The target was ribonuclease HII from Caldicellulosiruptor bescii.

Target sequence: MRLSEDENYFEIEEKLLNEGYRFICGVDEAGRGPLAGPVFAAAVVMDRKRIIEGVRDSKKLTPKKREKLFEEIIKESIAYSVAMVDSKVIDEININNATFLAMKNAIENLKIEPDIVLVDGYKIPNLGFNQRAIIKGDRKSYSIACASILAKVSRDRYIVEISSKYPLYKFEKHKGYGTKEHIEILQKYGPCEIHRISFLKNILSL

Starting nanobody, numbered sequentially along the chain: QVQLVESGGGLVQVGGSLRLSCVVSGSVFSLANIGWYRQAPGKRREMVADIIVPGYYDYAGSVKGRFTISRDNAKKTSYLQMNNVKPEDTGVYYCRLNYNEPYWGQGTQVTVSS

Predicted complex (target, then binder):
């Protein structure tokens, strides 16, 4: 029997519900790759009674569609949380550990206790909850896909807000990613406070 | 080294207004994820108003239309404007900032009297 793509998308959650789990939390991050700004994570527990259409592949959505889904996900969630770790901490503990810290903080700040956490990628060290890591989880889990949208929109809005303090770098355009424009500005003017200095070794000859 | 200090609490009559302030000190780039919580006697601490991200505010149902959260990033200060207060608004009010880790203030008492 062949399942529809939508049925496969919710299959993990259905199996967990059948196993007796009730509060299934999805967790994902945004902003591991940028040269500047924080890494964000979001944790969300969605209501099984309502499936929000179009949450898959958040990177392919227009900014306006992603913003609308963000509001729908929060409205329909049982619980959600957003957390961030700034560039200075990223430089101190590296991007992998900073990402895990953001994820852990998001989960621990949920207003309800999840029964199980579905994590995009790898298991979170020292997490006090049942967890299951899912490689490419934002493509395989509805819960993780919802978390992906929350993390992405949250980071993008934060970067746009903070960009006004650093207008030279035009962060509102590239969100801190290493575009040609961003790298040219970096090479000409150097980094600012929100740059991840540990990421800039090969870009700068200083 | 991040510290949050609330102020502006006190005694207020039913139907009155009060404005709480939370000053944030320390090395932070933005107050993007700051909020207000309260704890009534014998109850759990609950969210009152929260800035989830720039441009998205969340309010407890019991305070919608009466309370307004705001912030001034330049002054590193968040405000909670409390209008048309009710006896059930009595409690200790805390500000919270999620920045690298959660930070809490010490709280300010609000007492609504008839």
């Amino acid at each position: 029997m062949r399942l529809s793509e939508d049925e496969n998308y919710f299959e993990i959650e259905e199996k967990l519900l059948n196993e007796g789990y009730r509060f299934i939390c999805g967790v994902d991050e945004a902003g591991r790759g940028p040269l500047a700004g924080p890494v964000f994570a979001a944790a969300v527990v969605m209501d099984r009674k309502r499936i929000i259409e179009g949450v898959r592949d958040s990177k392919k959505l227009t900014p306006k569609k992603r913003e609308k889904l963000f509001e729908e996900i929060i409205k329909e969630s049982i619980a959600y949380s957003v957390a961030m770790v700034d560039s200075k901490v990223i430089d101190e503990i590296n991007i992998n550990n900073a990402t895990f810290l953001a994820m852990k903080n998001a989960i621990e700040n949920l207003k309800i206790e999840p029964d199980i956490v579905l994590v995009d990628g790898y298991k979170i060290p020292n997490l006090g909850f049942n967890q299951r890591a899912i490689i490419k989880g934002d493509r395989k889990s509805y819960s993780i896909a919802c978390a992906s949208i929350l993390a992405k929109v949250s980071r993008d809005r934060y970067i746009v807000e903070i960009s006004s303090k650093y207008p030279l770098y035009k962060f509102e355009k590239h969100k801190g990613y290493g575009t040609k424009e961003h790298i040219e500005i970096l090479q000409k003017y150097g980094p600012c406070e929100i740059h991840r200095i540990s990421f800039l070794k090969n870009i700068l000859s200083l | 080294q991040v510290q949050l200090v609330e102020s502006g609490g006190g005694l207020v009559q039913v139907g009155g207004s009060l404005r709480l302030s939370c000053v944030v000190s320390g090395s932070v780039f933005s107050l993007a994820n700051i909020g207000w919580y309260r704890q009534a006697p014998g109850k759990r601490r609950e969210m009152v108003a929260d800035i989830i991200v720039p441009g998205y505010y969340d309010y407890a149902g019991s305070v919608k239309g009466r309370f307004t959260i705001s912030r001034d990033n330049a002054k590193k200060t968040s405000y909670l404007q409390m209008n048309n207060v009710k006896p059930e608004d009595t409690g200790v009010y805390y500000c919270r900032l999620n920045y690298n880790e959660p930070y809490w203030g010490q709280g300010t008492q609000v007492t609504v009297s008839s």

All structures and binding changes described here were predicted by computation, and none was observed in an experiment.

The first candidate changed the binder's alanine 32 to phenylalanine, in CDR1, and this form was predicted to grip the target more tightly. The alanine had touched only the target's Tyr158, whereas the ring also reached its strand residues Phe40 and Met84. Binder Val53 lost contact with target Arg157, but filling a hydrophobic space probably outweighed that. This candidate became the baseline, the design on which further mutations were made.

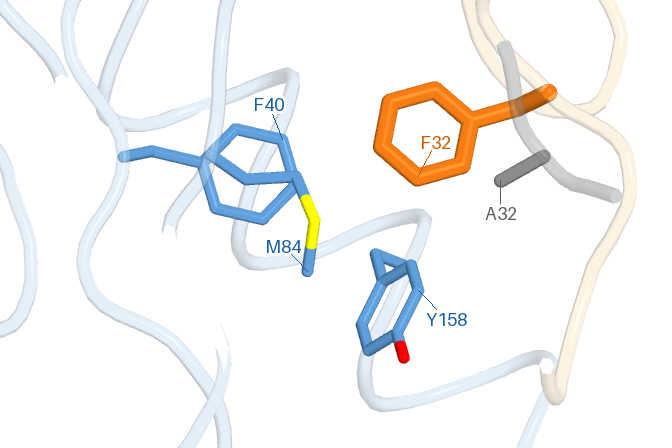
Alanine 32 to phenylalanine, with the old side chain gray, the new one orange and target Phe40, Met84 and Tyr158 blue. In every panel, a dashed line is a polar contact in that particular model; the description keeps to bonds found in a majority of the models.

Changing serine 27 to isoleucine and serine 30 to threonine, both in CDR1, was likely very detrimental to binding relative to the baseline. Binder Ser27 had only grazed target Lys88, while Ser30 had hydrogen-bonded to target Glu161. The candidate could not be placed reliably on the target, so its contacts were unknown. Either branched side chain may have disturbed the loop.

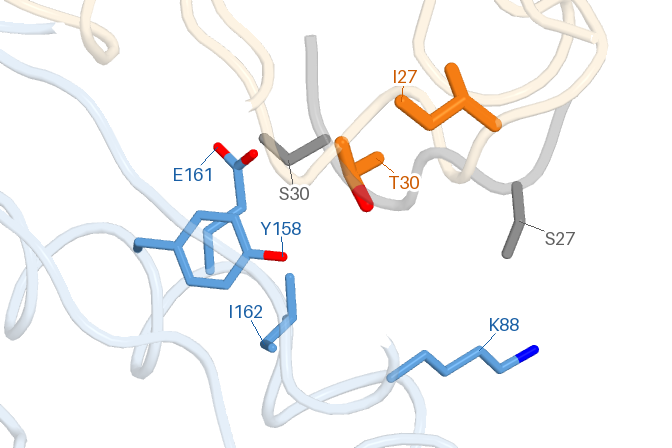
Serine 27 to isoleucine and serine 30 to threonine, overlaid on the baseline pose near target Lys88, Tyr158 and Glu161.

With phenylalanine 32 to lysine and CDR2's proline 54 to arginine, the modelled interaction was severely undermined. No dependable binding arrangement emerged. Lysine would have put a charge where the ring met hydrophobic side chains, and arginine would have added another beside target Arg157, which the proline had packed against and hydrogen-bonded through its backbone. Either could have been responsible.

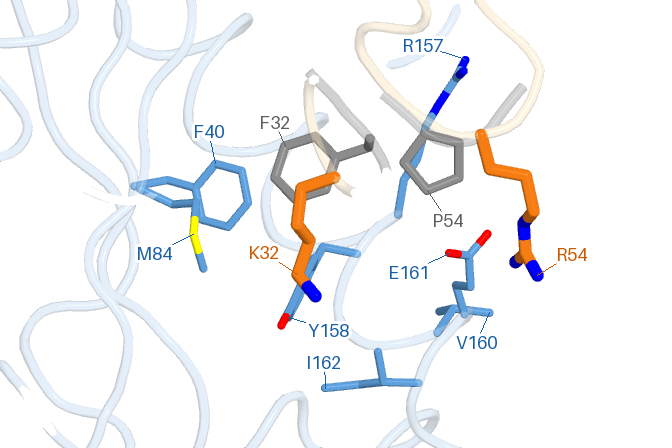
Phenylalanine 32 to lysine and proline 54 to arginine, overlaid on the baseline pose near target Phe40, Met84 and Arg157.

The form combining proline 54 to arginine with asparagine 100 to tyrosine was predicted to hold the target far less tightly. Again its position was uncertain. In CDR3, Asn100 had made hydrogen bonds with the target's Met84, Asp86 and Asn105, a network that a bulky ring might not fit. Because the arginine came too, the tyrosine's own cost was unknown.

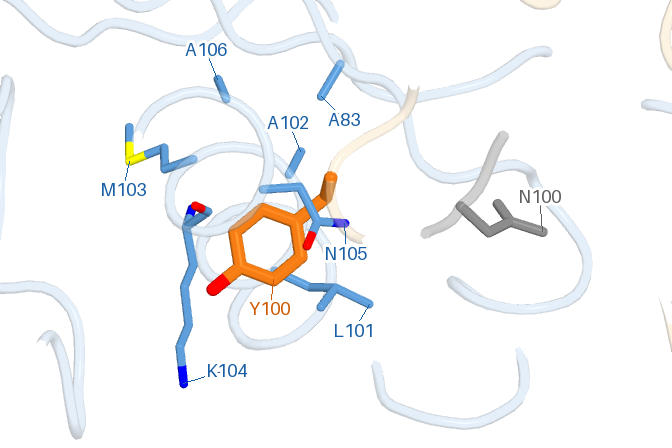
Asparagine 100 to tyrosine, overlaid on the baseline pose near target Ala83, Leu101 and Asn105.

Phenylalanine 29 to isoleucine in CDR1, together with glycine 55 to threonine in CDR2, was expected to be very harmful to binding. The binder's ring had rested on target loop residues Glu193 and Ile194, and its glycine had just brushed target Arg157. No trustworthy complex was obtained, leaving the cause unclear.

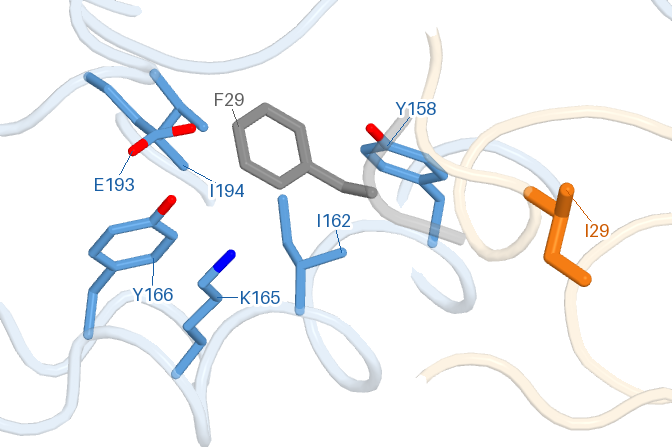
Phenylalanine 29 to isoleucine, overlaid on the baseline pose near target Tyr166, Glu193 and Ile194.

Due to phenylalanine 29 to tyrosine and asparagine 100 to serine, the predicted interaction was greatly weakened. The tyrosine preserved the packing on target Glu193 and Ile194. The serine kept hydrogen bonds to target Asp86 and Asn105, but lost the packing on Asp86 and the backbone-to-backbone bond with target Met84. Binder Tyr99 also lost its hydrogen bond to Asp86. This suggested that CDR3 had loosened, although neither mutation was tested alone.

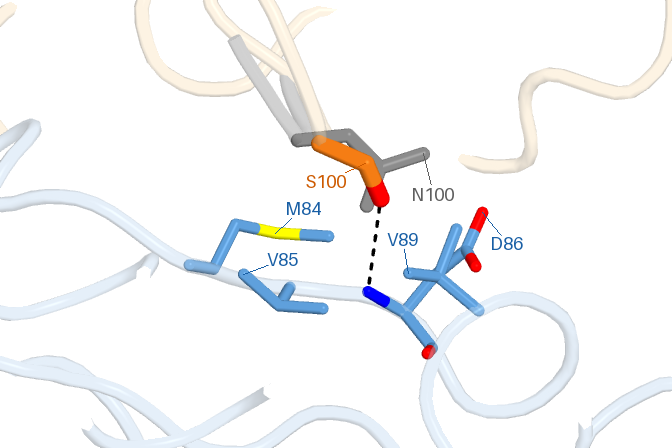
Asparagine 100 to serine, with target Met84, Asp86 and Val89.

The serine 30 to aspartate form was predicted to grip about as tightly as the baseline. In place of the serine's hydrogen bond to target Glu161, the aspartate formed a salt bridge with target Lys165 and packed on Tyr158 and Ile162 of the same helix. It also brought a negative charge close to Glu161, so attraction and repulsion may have cancelled. Serine was retained.

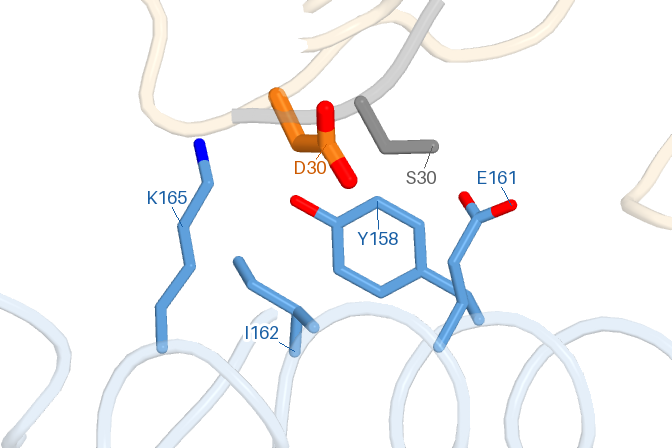
Serine 30 to aspartate, with target Tyr158, Glu161, Ile162 and Lys165.

Asparagine 33 to tryptophan in CDR1, paired with tyrosine 56 to leucine in CDR2, was likely beneficial for binding. The tryptophan traded a hydrogen bond to the backbone of target Val82 for packing on the target's Ser81, Val82 and Asn109. The leucine kept the tyrosine's contact with target Ile74 and exchanged target Phe70 for Tyr80. Both offered nonpolar surface, which plausibly helped, but their contributions could not be separated. Both entered the baseline.

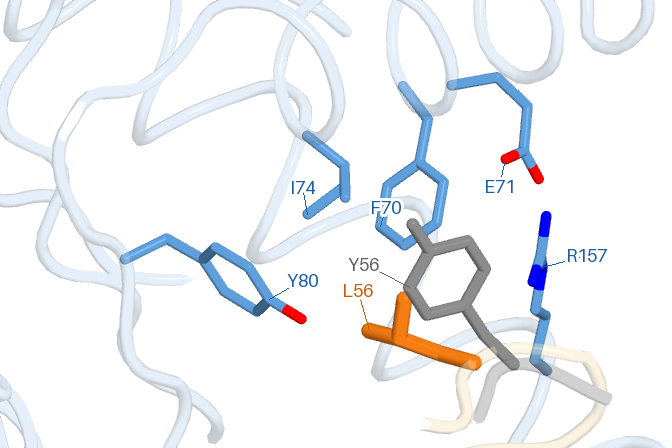
Tyrosine 56 to leucine, with target Phe70, Ile74 and Tyr80.

After serine 27 to histidine and serine 30 to arginine, the computed interaction was badly undermined. The histidine hardly touched target Lys88 and Glu193. The arginine gained a salt bridge with target Glu161, replacing the hydrogen bond Ser30 now made to target Tyr158. However, binder Phe32 left target Phe40 and Val82, and binder Phe29 left target Asp86. The salt bridge apparently could not pay for a rearranged CDR1.

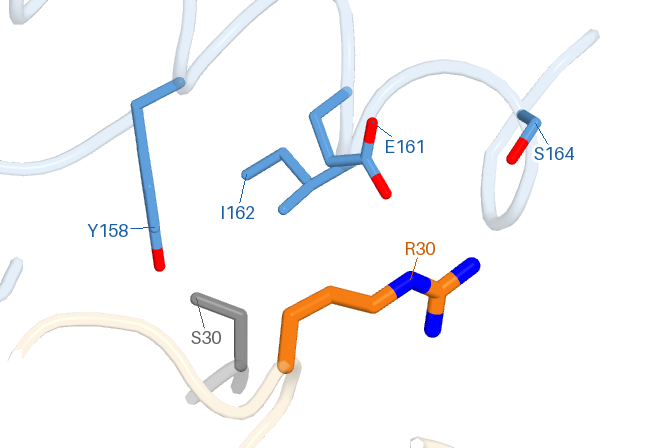
Serine 30 to arginine, with target Tyr158, Glu161 and Ile162.

The form carrying phenylalanine 32 to aspartate and CDR2's aspartate 58 to arginine was predicted to bind far more weakly. Its placement was too uncertain to read contacts from. A carboxylate would have been poorly suited to the ring's site among target Phe40, Val82, Ala83, Met84 and Tyr158. Binder Asp58 had lain at the edge of target Lys111, so arginine might also have introduced repulsion.

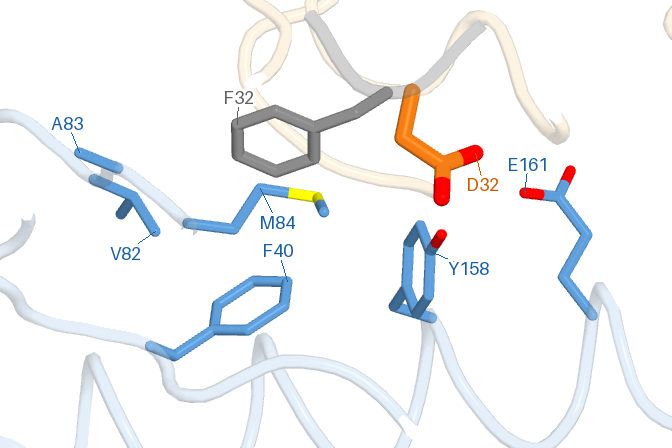
Phenylalanine 32 to aspartate, overlaid on the baseline pose near target Phe40, Met84 and Tyr158.

Proline 54 to histidine with CDR3's tyrosine 99 to leucine was likely detrimental to binding relative to the baseline. The histidine kept the backbone hydrogen bond to target Arg157 but lost the proline's packing on Arg157 and Glu161. The leucine scarcely reached target Met84 and Asp86, where the tyrosine had packed on both and hydrogen-bonded to the aspartate. Binder Asn100 also lost its backbone bond to Met84, so both loops seemed less well seated.

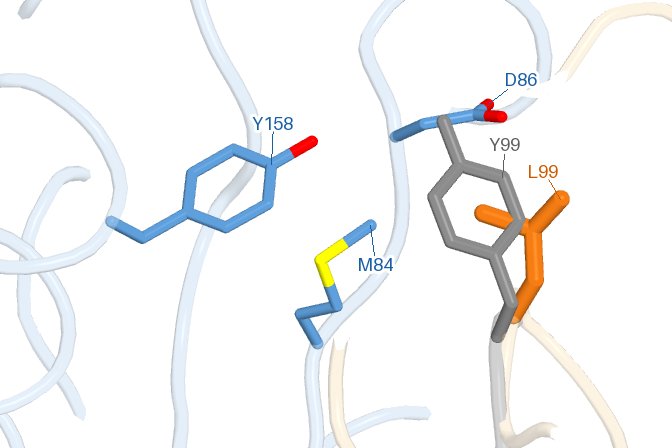
Tyrosine 99 to leucine, with target Met84, Asp86 and Tyr158.

With valine 53 to isoleucine and aspartate 58 to histidine, both in CDR2, the predicted interaction was essentially undisturbed. The isoleucine added target Arg157 to the valine's contact with target Ser154. The histidine hydrogen-bonded to target Tyr80, whereas the aspartate had only skimmed target Lys111. These extra contacts brought no clear advantage, and neither mutation was kept.

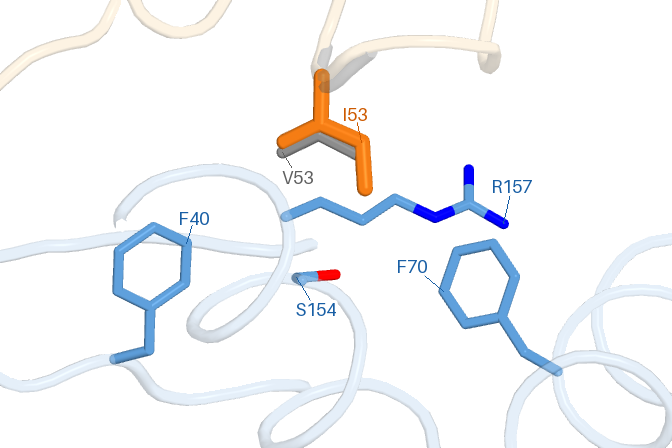
Valine 53 to isoleucine, with target Phe70, Ser154 and Arg157.

The proline 54 to glycine form was predicted to grip much less tightly. Glycine lost the backbone hydrogen bond to target Arg157 and the packing on Arg157 and Glu161. Its binder neighbours let go too, Val53 from target Ser154 and Leu56 from target Ile74. Since this was a single mutation, it suggested that proline's rigid ring both supplied contact and held CDR2 in shape.

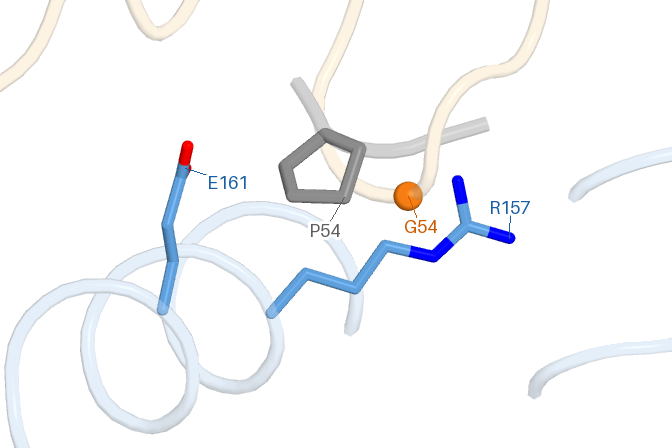
Proline 54 to glycine, with target Arg157 and Glu161.

CDR2's aspartate 50 to glutamate, together with tyrosine 99 to asparagine, was likely neutral for binding. Either acid made only marginal contact with target Lys111. The asparagine still packed on target Met84 but gave up the tyrosine's contacts with target Asp86. That aromatic ring thus appeared dispensable, at least in this pairing, and the baseline stood.

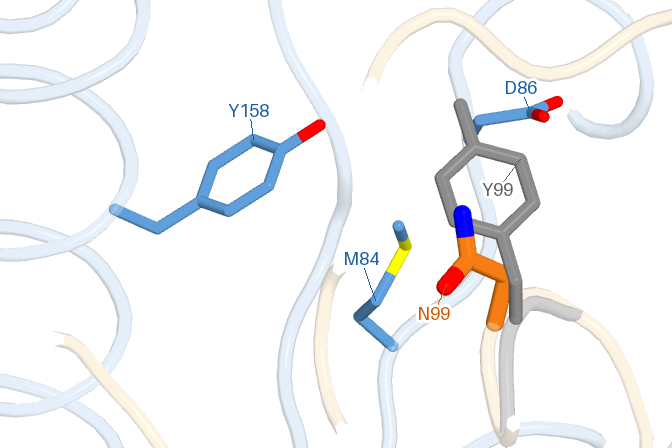
Tyrosine 99 to asparagine, with target Met84, Asp86 and Tyr158.

Following phenylalanine 29 to glutamate and glycine 55 to tryptophan, the modelled interaction was about as strong as before. The glutamate stayed on target Ile194 and exchanged packing on the target's Asp86, Lys88 and Glu193 for a salt bridge with its Lys165 and a hydrogen bond to its Tyr166. The tryptophan lay against target Arg157, which glycine had hardly reached. New contacts seemed to balance lost ones, and neither mutation was adopted.

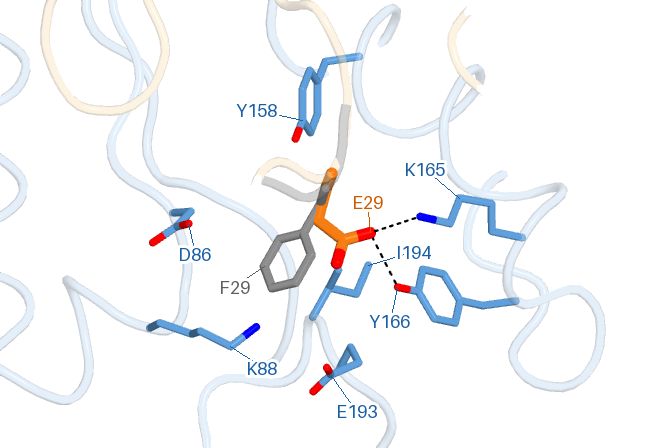
Phenylalanine 29 to glutamate, with target Lys165, Tyr166, Glu193 and Ile194.

The form with tryptophan 33 to asparagine and CDR3's asparagine 98 to leucine was predicted to grip more tightly. Restoring Asn33 gave up the tryptophan's packing and recovered the hydrogen bond to the backbone of target Val82. Binder Asn98 had barely met target Asn109, whereas leucine packed on the target's Ala83, Asn105 and Asn109. Binder Phe32 meanwhile shifted off target Phe40, Val82 and Ala83 toward Glu161. Better filling at position 98 was a plausible, though unisolated, source of the gain. This became the baseline.

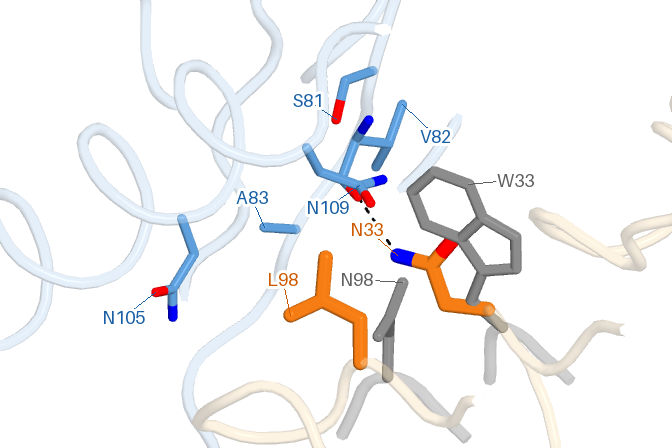
Tryptophan 33 to asparagine and asparagine 98 to leucine, with target Val82, Ala83, Asn105 and Asn109.

Valine 53 to isoleucine, this time alone, was expected to be neutral for binding. The longer side chain kept target Ser154 and reached target Phe70, while binder Ile52 lost contact with target Val82. The site apparently accepted an extra carbon without rewarding it, and valine stayed.

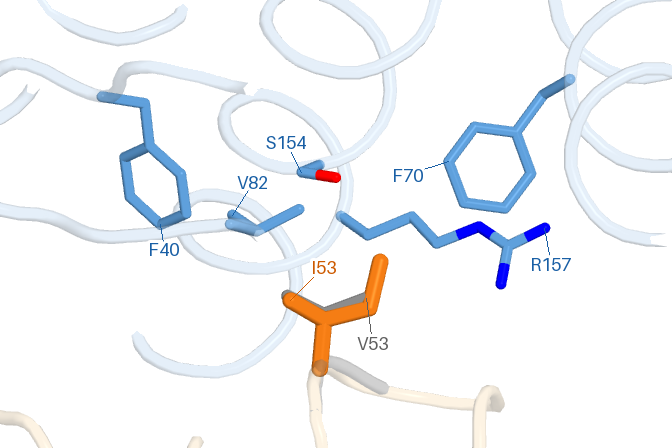
Valine 53 to isoleucine, with target Phe70, Val82, Ser154 and Arg157.

With phenylalanine 32 to leucine and glycine 55 to asparagine, the predicted interaction was largely unchanged. The leucine kept the contact with target Tyr158 but not the one with Glu161, and the asparagine, like glycine, only grazed target Arg157. A sizeable aliphatic side chain therefore seemed adequate at position 32. Neither mutation was carried forward.

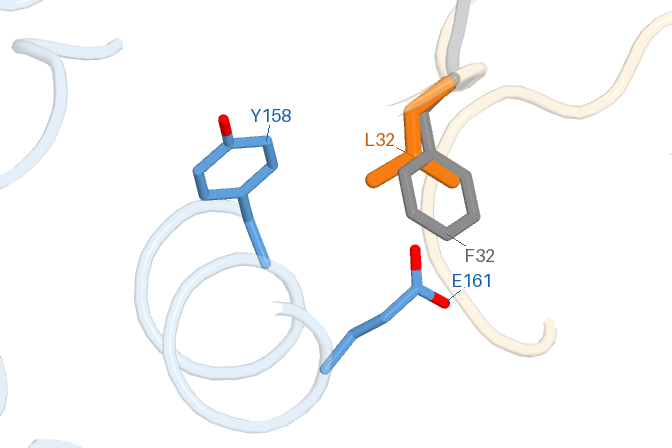
Phenylalanine 32 to leucine, with target Tyr158 and Glu161.

The best design overall carried alanine 32 to phenylalanine, tyrosine 56 to leucine and asparagine 98 to leucine. It was predicted to bind far better than the starting nanobody, with a confidently modelled interface.

Final sequence: QVQLVESGGGLVQVGGSLRLSCVVSGSVFSLFNIGWYRQAPGKRREMVADIIVPGLYDYAGSVKGRFTISRDNAKKTSYLQMNNVKPEDTGVYYCRLLYNEPYWGQGTQVTVSS

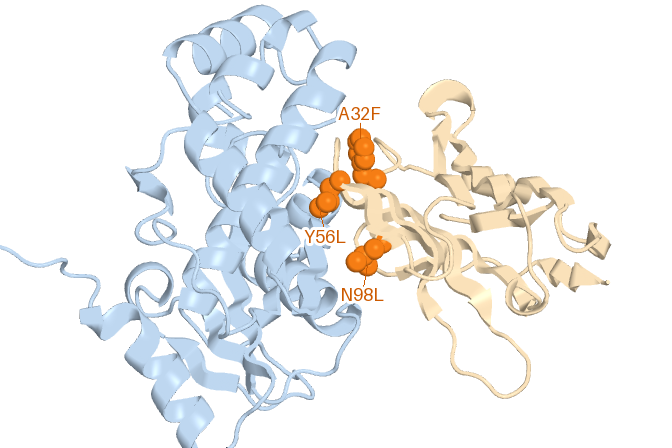
The final complex, with the target pale blue, the binder pale orange and side chains that differ from the start as orange spheres.

The predictions favored a binder with hydrophobic bulk at position 32 against target Tyr158, and proline at 54 against target Arg157 and Glu161. They also favored designs with leucine at 56, beside target Phe70, Ile74 and Tyr80, and at 98, beside target Ala83, Asn105 and Asn109, although each leucine arrived with a second mutation. Polar contacts completed the interface: binder Asn33 bonded to the backbone of target Val82, binder Asn100 to target Met84, Asp86 and Asn105, and the binder's unvaried Arg71 and Arg96 to target Glu161 and Asn109, respectively.

Binder positions 29, 30, 53, 55 and 99 tolerated certain substitutions without predicted gain. The clearest thing to avoid was replacing Pro54. Charge at 32, replacement of Asn100 and joint enlargement of Ser27 and Ser30 also looked unfavorable, though that evidence came only from double mutations. Overall, the predictions favored adding nonpolar packing while preserving loop shape and backbone hydrogen bonds, and no candidate with a new salt bridge came out ahead.